The target was the MmcQ/YjbR family DNA-binding protein of Ornithobacterium rhinotracheale.

Target sequence: MHIDQVRDLCLKLPFAEESMPFGENFLVFKIGGKMFALLFLTPGRRWINLKAEPSDVLKLKEEFATVMPAYHMNKKHWISVNFEEISPRDLADWVQQSYDLVKAKLPLKIRKNLI

Starting minibinder sequence: DEEEEDELFSREEIARHIRYIIRNDDDYDLKELAKSAARYFDSAEELAEVVRDLLDSDTAREIVELYRRAKRQ

Structure prediction before any mutation:
């Protein structure tokens, strides 16, 4: 999957917001003020960081050679995946799951406004 | 893997990343942030300044101690 398609996967999710808070080499996607995806724009680095349940983090790293610990993030809760080396269906599922996980943990007051 | 982490970020980017993670990720790991800082920063004072307005006094002391442990390794 190409980087433009990956960006669109993240942005099509309801109320998703995109920003570049720490430089031109990173796109961050948030829901309700909390990050669910970090997309690397550095040439030669085709990675996206996604949140998952800790048990799923372990399973995904075991099952997929392209799934690695997320750099500079809580490796118990975050994975890094090469989006050019994974099926579009798997990537879309993992983006959706990250979004859902982060959205579900938002305070009810905030979450009710994202309907 | 550690060497690949160092290739991904500049020093300025890691400082902004640490601040952004504290603000925007409810599942951040204080030890991971301290290790990241230890690879890029030259002093605990630099880390303390980066997080000063984001962490309470006890947590700020903890991340600095974790930084110092990571530097000694």
């Amino acid at each position: 999957m190409h980087i433009d398609q990956v960006r669109d996967l993240c942005l099509k999710l309801p109320f998703a917001e995109e920003s570049m808070p720490f430089g031109e080499n990173f796109l961050v996607f948030k829901i309700g003020g909390k990050m669910f995806a970090l997309l690397f724009l550095t040439p030669g680095r085709r990675w996206i960081n996604l949140k998952a349940e800790p048990s799923d983090v372990l399973k995904l790293k075991e099952e997929f050679a392209t799934v690695m610990p997320a750099y500079h993030m809580n490796k118990k809760h975050w994975i890094s995946v090469n989006f050019e080396e994974i099926s579009p269906r798997d990537l879309a599922d993992w983006v959706q799951q990250s979004y859902d996980l982060v959205k579900a943990k938002l305070p009810l007051k905030i979450r009710k406004n994202l309907i | 893997d550690e060497e690949e982490e160092d290739e991904l970020f500049s020093r300025e980017e890691i400082a902004r990343h640490i601040r952004y993670i504290i603000r925007n990720d409810d599942d951040y790991d204080l030890k991971e942030l301290a290790k990241s800082a230890a690879r890029y920063f030259d002093s605990a004072e630099e880390l303390a300044e980066v997080v000063r307005d984001l962490l309470d006094s006890d947590t700020a002391r903890e991340i600095v101690e974790l930084y110092r442990r990571a530097k000694r390794q």

All structures and outcomes described here were computed, and none was measured experimentally.

Round 1 tested p.Glu13Val/p.Asp25Glu in the binder. Glu13, in helix 1, had hydrogen-bonded to target Asn25 and rested against Phe26, while loop residue Asp25 had formed a salt bridge with target Lys51 and a hydrogen bond to Trp78. In our computational screen, the pair was predicted to weaken binding relative to the starting design. Val13 only grazed the target, and Glu25 exchanged both partners for the backbone of target Met35. Its extra methylene may have misplaced the carboxylate, although either replacement could have been responsible.

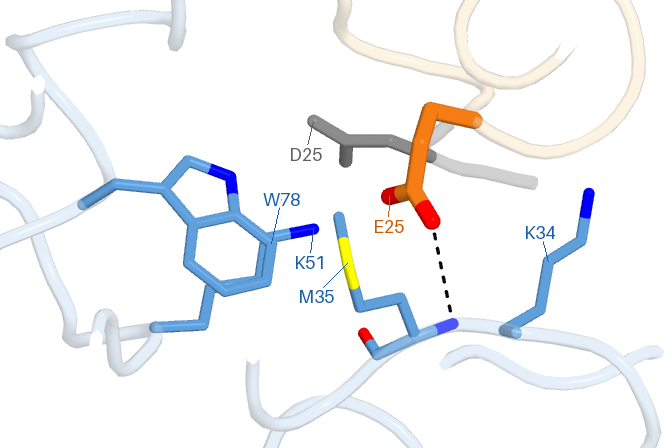
The p.Asp25Glu site, with the old side chain in gray, the new one in orange and target Lys34, Met35, Lys51 and Trp78 in blue. Throughout, dashed lines are the polar contacts of just the one model drawn; only those that persist from model to model count as bonds in the text.

Round 2 introduced p.Glu5Ala in the binder's N-terminal loop, where Glu5 had contacted target Tyr71 and His72 and paired with Lys75. This was annotated as probably a neutral change and was not kept. Ala5 still lay against target Tyr71, suggesting that the lost salt bridge had contributed little.

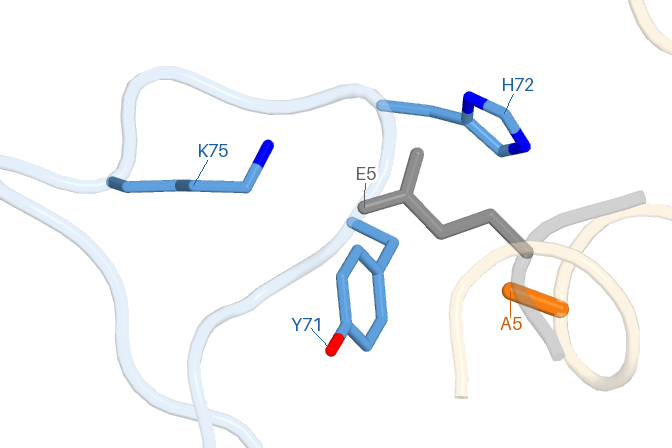
The p.Glu5Ala site beside target Tyr71, His72 and Lys75.

Round 3 applied p.Asp26Trp/p.Asp27Leu to the loop after helix 1. Binder Asp26 had formed a salt bridge with target Lys34, and Asp27 with target Lys51 and Lys105. As a result of these replacements, much of the predicted affinity was lost. The variant could not be placed reliably on the target, plausibly because hydrophobic side chains offered the lysines no complementary charge.

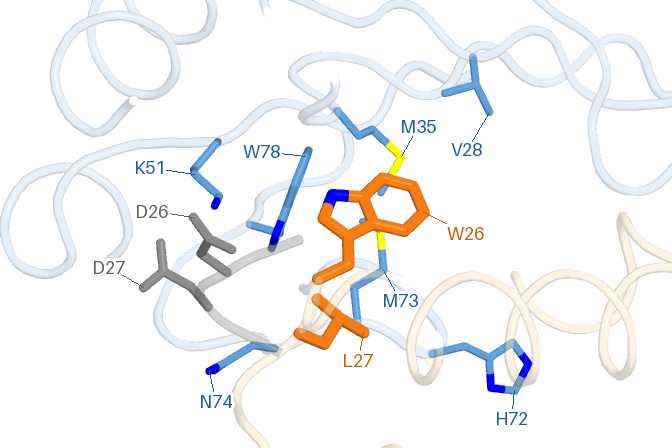
The p.Asp26Trp/p.Asp27Leu variant overlaid on the earlier pose, near target Met35, Lys51, Asn74 and Trp78.

Round 4 combined p.Glu5Arg/p.Leu8Ser in the N-terminal loop. Binder Glu5 had paired with target Lys75, and Leu8 had nestled among target Phe40, Arg45, Trp47 and Tyr71. Computationally, this binder bound unfavorably compared with the best design so far. Both new residues made only glancing contact. Serine was probably too small and polar for the largely aromatic patch, and arginine may have been repelled by nearby positive charges.

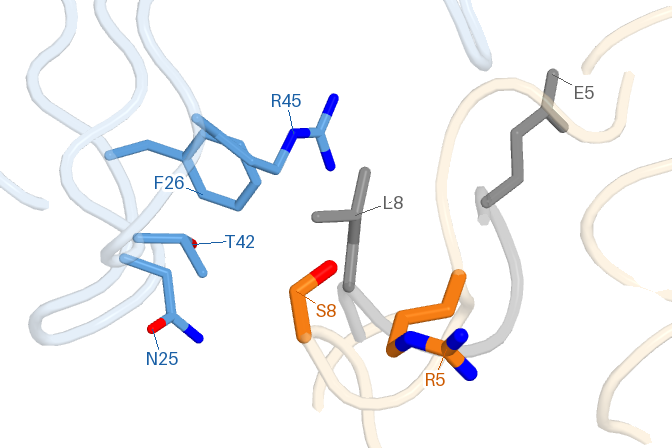
The p.Glu5Arg/p.Leu8Ser sites near target Asn25, Phe26, Thr42 and Arg45, with the old binder overlaid on the new pose.

Round 5 examined p.Asp27Tyr/p.Ser36Arg. Binder Asp27 had contacted target Asn74 and His77 in addition to its lysine partners, and Ser36, in helix 2, had hydrogen-bonded to target His72. The combination was predicted to weaken binding greatly. No dependable binding mode emerged. Removing an acid and adding a base probably suited this lysine-rich surface poorly, and both larger side chains may have crowded it.

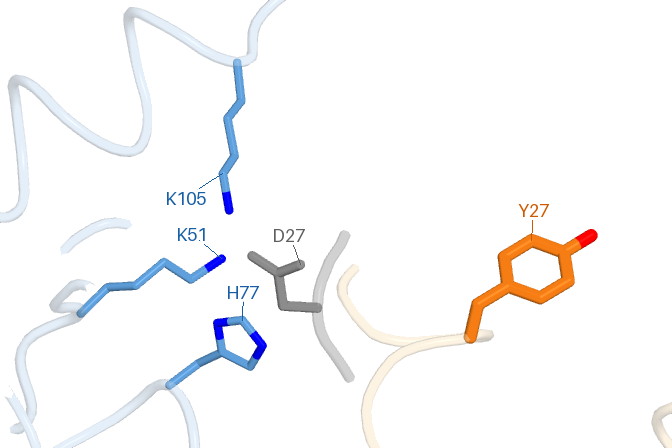
The p.Asp27Tyr replacement overlaid on the earlier pose, with target Lys51, His77 and Lys105.

Round 6 placed p.Glu13Lys/p.Tyr20Lys in helix 1. Binder Glu13 had touched target Asn25 and Phe26, while Tyr20 had covered target Pro21, Phe22 and Val28 and hydrogen-bonded to Lys30. The prediction marked this variant as probably a much worse binder. Its position on the target was uncertain. Lysine at position 20 would have removed a ring from a hydrophobic surface and brought like charge toward target Lys30, but its effect was not isolated.

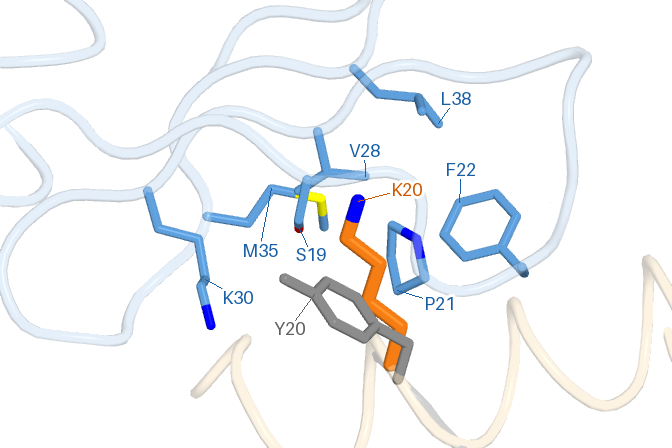
The p.Tyr20Lys replacement overlaid on the earlier pose, among target Pro21, Phe22, Val28 and Lys30.

Round 7 tested p.Asp1Arg/p.Glu32Phe. The binder's terminal Asp1 had only brushed target Tyr71, whereas Glu32, in helix 2, had contacted target Met73 and paired with Lys75. With these replacements, predicted affinity was lost. The modelled arrangement was too uncertain to supply an explanation, leaving reduced negative charge and the bulky ring as possible causes.

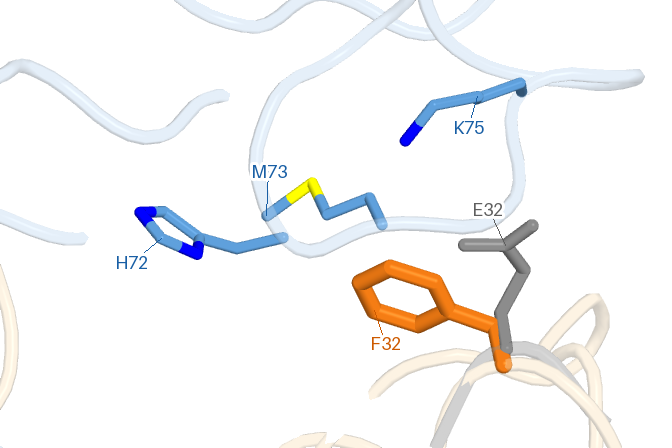
The p.Glu32Phe site with target His72, Met73 and Lys75.

Round 8 made p.Arg16Lys in helix 1, where binder Arg16 had leaned on target Phe22. Computationally, the variant bound comparably to the starting design, which remained the best design so far. Lys16 preserved the contact, presumably because either long side chain could lie against the ring.

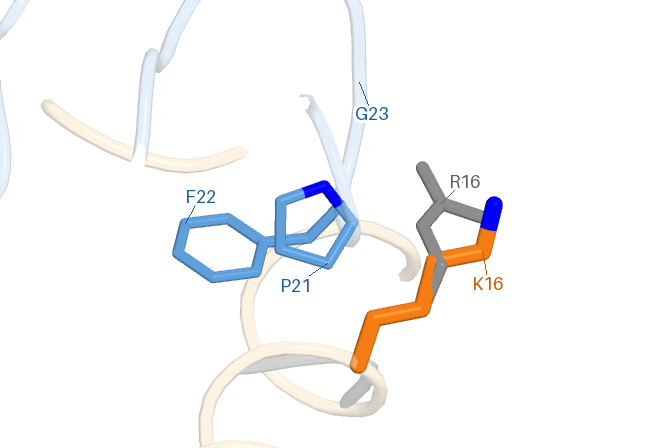
The p.Arg16Lys site beside target Pro21, Phe22 and Gly23.

Round 9 introduced p.Leu8Ile/p.Asn24Phe. Binder Leu8 had occupied the patch around target Phe40, Trp47 and Tyr71, and Asn24, at the end of helix 1, had shared a backbone hydrogen bond with target Met35. In our screen, the pair was predicted to strengthen binding, and both replacements were carried forward. Ile8 retained those aromatic neighbors and gained a backbone hydrogen bond with target Arg45. Phe24 kept its backbone bond and settled against target Lys30 and Met35, while binder Tyr20 gained contacts with target Ser19 and Met35. Burial of more nonpolar surface around the methionine was a plausible cause, although neither replacement was tested alone.

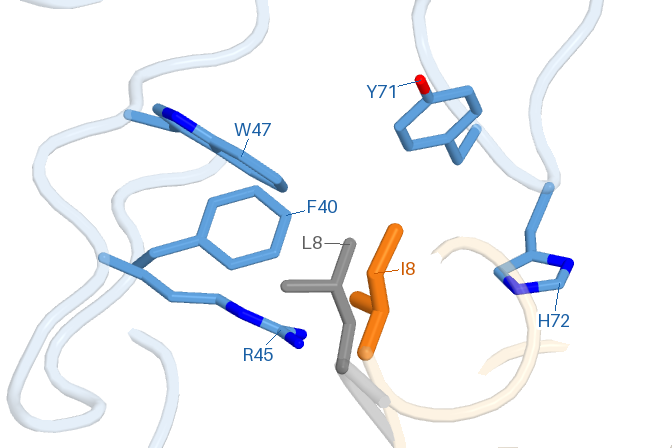
The p.Leu8Ile site among target Phe40, Arg45, Trp47, Tyr71 and His72.

Round 10 applied p.Glu7Lys/p.Leu33Tyr to the updated binder. Loop residue Glu7 had made a backbone hydrogen bond with target Arg45, and Leu33, in helix 2, had scarcely reached target His72. The variant was predicted to be a far worse binder and could not be positioned with confidence. Repulsion between Lys7 and target Arg45, or crowding by the tyrosine, may have contributed.

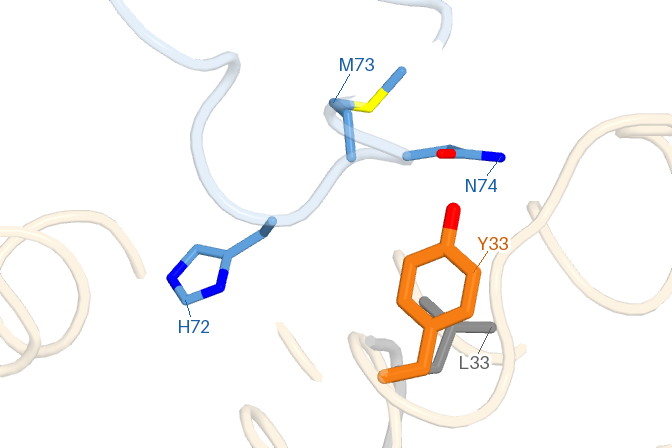
The p.Leu33Tyr site near target His72, Met73 and Asn74.

Round 11 examined p.Arg23Leu late in helix 1, where binder Arg23 had made marginal contact with target Lys34. As a result, predicted affinity was neither gained nor lost, and arginine was retained. Leu23 formed a backbone hydrogen bond with target Lys34, an interaction that probably depended little on the side chain.

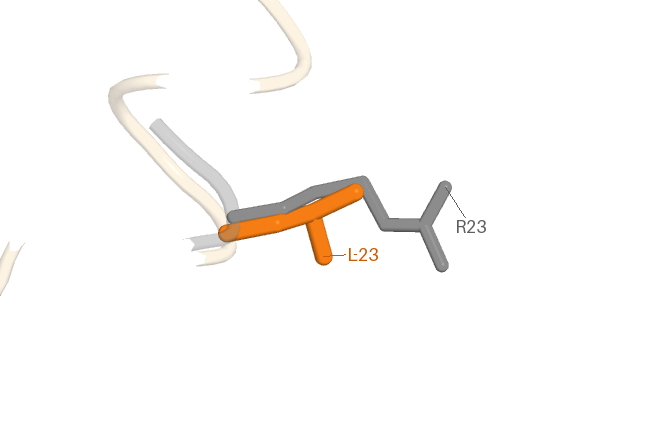
The p.Arg23Leu site, with no target residue near enough to be drawn.

Round 12 tested p.Ile14Met in helix 1, where binder Ile14 had rested against target His72. Computationally, the variant bound favorably compared with the best design so far and succeeded it. Met14 touched the same histidine, and binder Ile8 lost its backbone bond with target Arg45, so the contacts did not explain the gain. The flexible, unbranched methionine may have fitted the ring better.

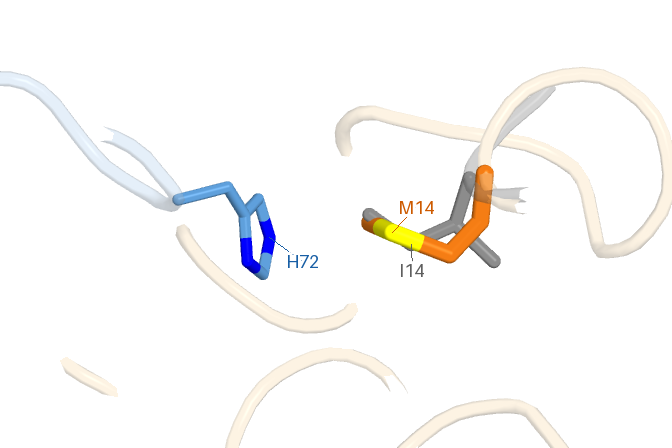
The p.Ile14Met site beside target His72.

Round 13 combined p.Glu5Ala/p.Glu32Val. At this stage, binder Glu5 had lain against target Tyr71, and Glu32 had contacted target His72 and Met73 while pairing with Lys75. The prediction indicated a probably better binder, and both replacements were adopted. Ala5 kept its contact and added a backbone hydrogen bond with target His72. Val32 preserved the packing but gave up the salt bridge, and binder Glu4 now engaged target Lys75 and His72. Because p.Glu5Ala alone had been neutral in the starting design, the valine or this rearrangement may have mattered more, although the background had since changed.

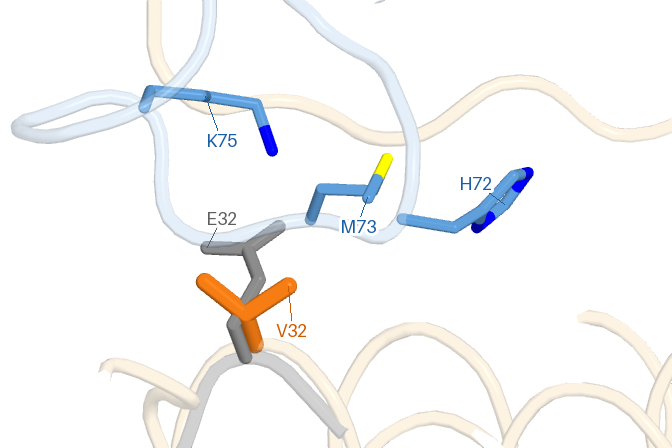
The p.Glu32Val site with target His72, Met73 and Lys75.

Round 14 made p.Glu49Arg in helix 3, where binder Glu49 had no persistent contact with the target. The replacement was predicted to leave binding essentially unchanged and was not kept. Arg49 likewise stayed out of the interface, which probably explained why the charge reversal was tolerated.

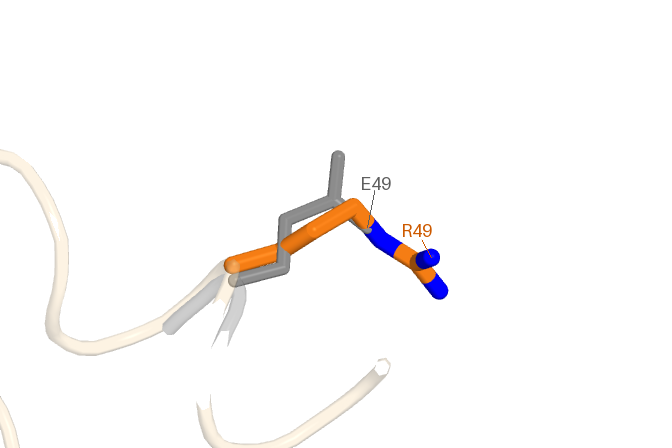
The p.Glu49Arg site, with no target residue within drawing range.

Round 15 introduced p.Arg16Glu/p.Phe24Val in helix 1. Binder Arg16 had touched target Phe22, and Phe24 had covered target Lys30 and Met35. As a result of the pair, modelled affinity was lost. Glu16 still met target Phe22, and Val24 kept its interactions with target Met35 but no longer reached Lys30. Binder Glu2 also took over from Glu4 at target His72 and Lys75. The result was consistent with a benefit from the larger ring at position 24, although the charge reversal at position 16 could also have mattered.

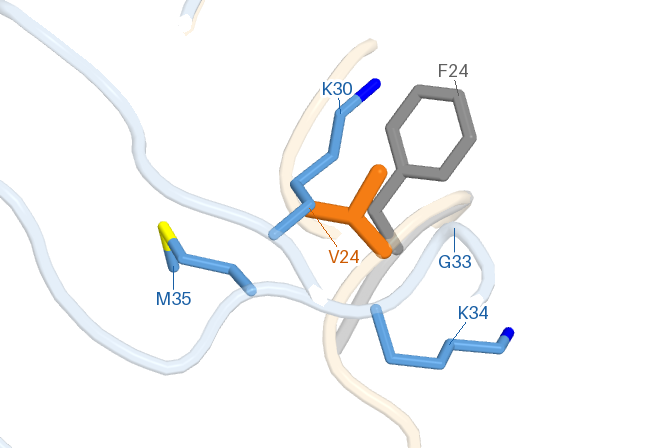
The p.Phe24Val site near target Lys30, Gly33, Lys34 and Met35.

Round 16 tested p.His17Phe/p.Ala38Val. Binder His17, in helix 1, had contacted target Phe22 and His72 and hydrogen-bonded to the latter's backbone, whereas Ala38, in helix 2, had no lasting target contact. Computationally, the variant bound comparably to the best design so far and was set aside. Val38 remained outside the interface. Phe17 lost the hydrogen bond but reached target Met73, perhaps an even trade. Binder Glu4 also lost its salt bridge with target Lys75, suggesting that this pairing was not essential.

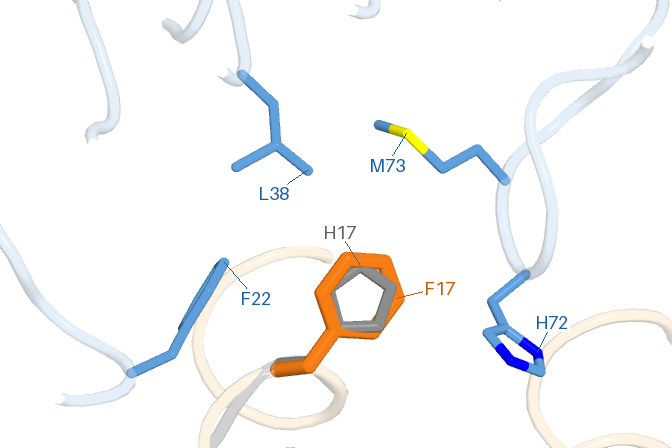
The p.His17Phe site among target Phe22, Leu38, His72 and Met73.

Round 17 applied p.Glu4Asp/p.Asp29Ser to two binder loops. Glu4 had engaged target His72 and Lys75, and Asp29 had rested against target Asn74. In our screen, the pair was predicted to weaken binding severely, and it was not retained. No reliable complex was obtained, so the cause remained unresolved. The shorter reach of Asp4 or a changed loop shape and charge around Ser29 may have been involved.

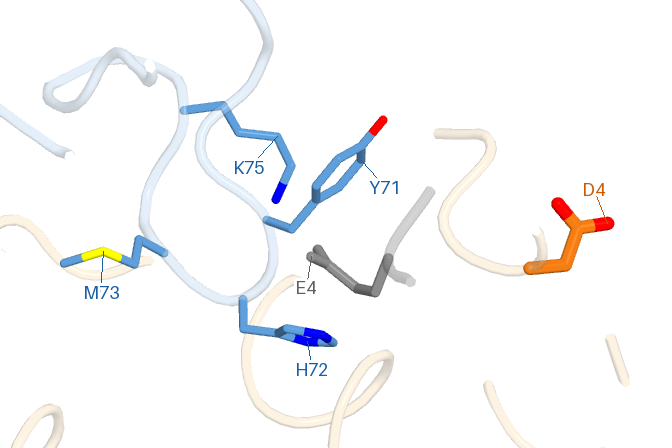
The p.Glu4Asp replacement overlaid on the earlier pose, with target Tyr71, His72, Met73 and Lys75.

The best design overall came from round 13 and carried p.Glu5Ala/p.Leu8Ile/p.Ile14Met/p.Asn24Phe/p.Glu32Val. It was predicted to bind far better than the starting design, through a confidently modelled interface.

Final sequence: DEEEADEIFSREEMARHIRYIIRFDDDYDLKVLAKSAARYFDSAEELAEVVRDLLDSDTAREIVELYRRAKRQ

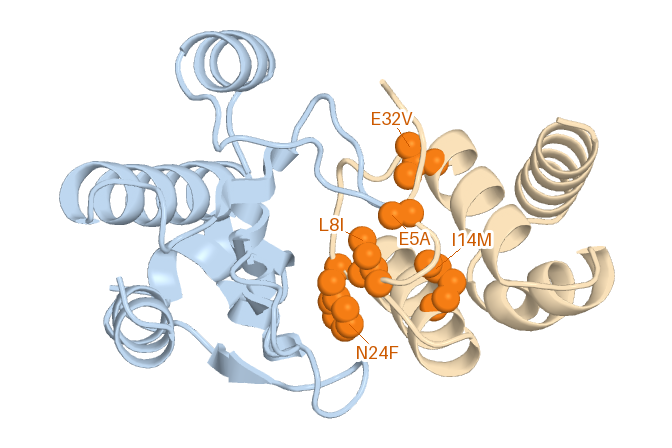
The final complex, with the target in pale blue, the binder in pale orange and side chains differing from the start as orange spheres.

Overall, the predictions favored hydrophobic anchors alongside an acidic loop. Binder position 8 suited an aliphatic residue such as isoleucine against target Phe40, Trp47 and Tyr71, with neighboring Phe9 against target Phe22 and Phe26. The favored design had aromatic rings at binder positions 20 and 24, covering the surface around target Lys30 and Met35. Around target His72, it had methionine at 14, histidine at 17 (where phenylalanine was tolerated), a compact valine at 32 and serine at 36. Binder Asp25, Asp26 and Asp27 complemented target Lys34 and Lys51, and binder Glu4 met target Lys75.

The predictions argued against replacing the loop aspartates with larger or hydrophobic residues, shrinking the anchors at binder positions 8 and 24, shortening positions 4 and 29 together, or bringing positive charge toward the target's lysines and Arg45. These cautions came from paired replacements, so individual contributions remained inferred. Lysine at binder position 16, leucine at 23 and arginine at 49 were tolerated but offered no predicted advantage.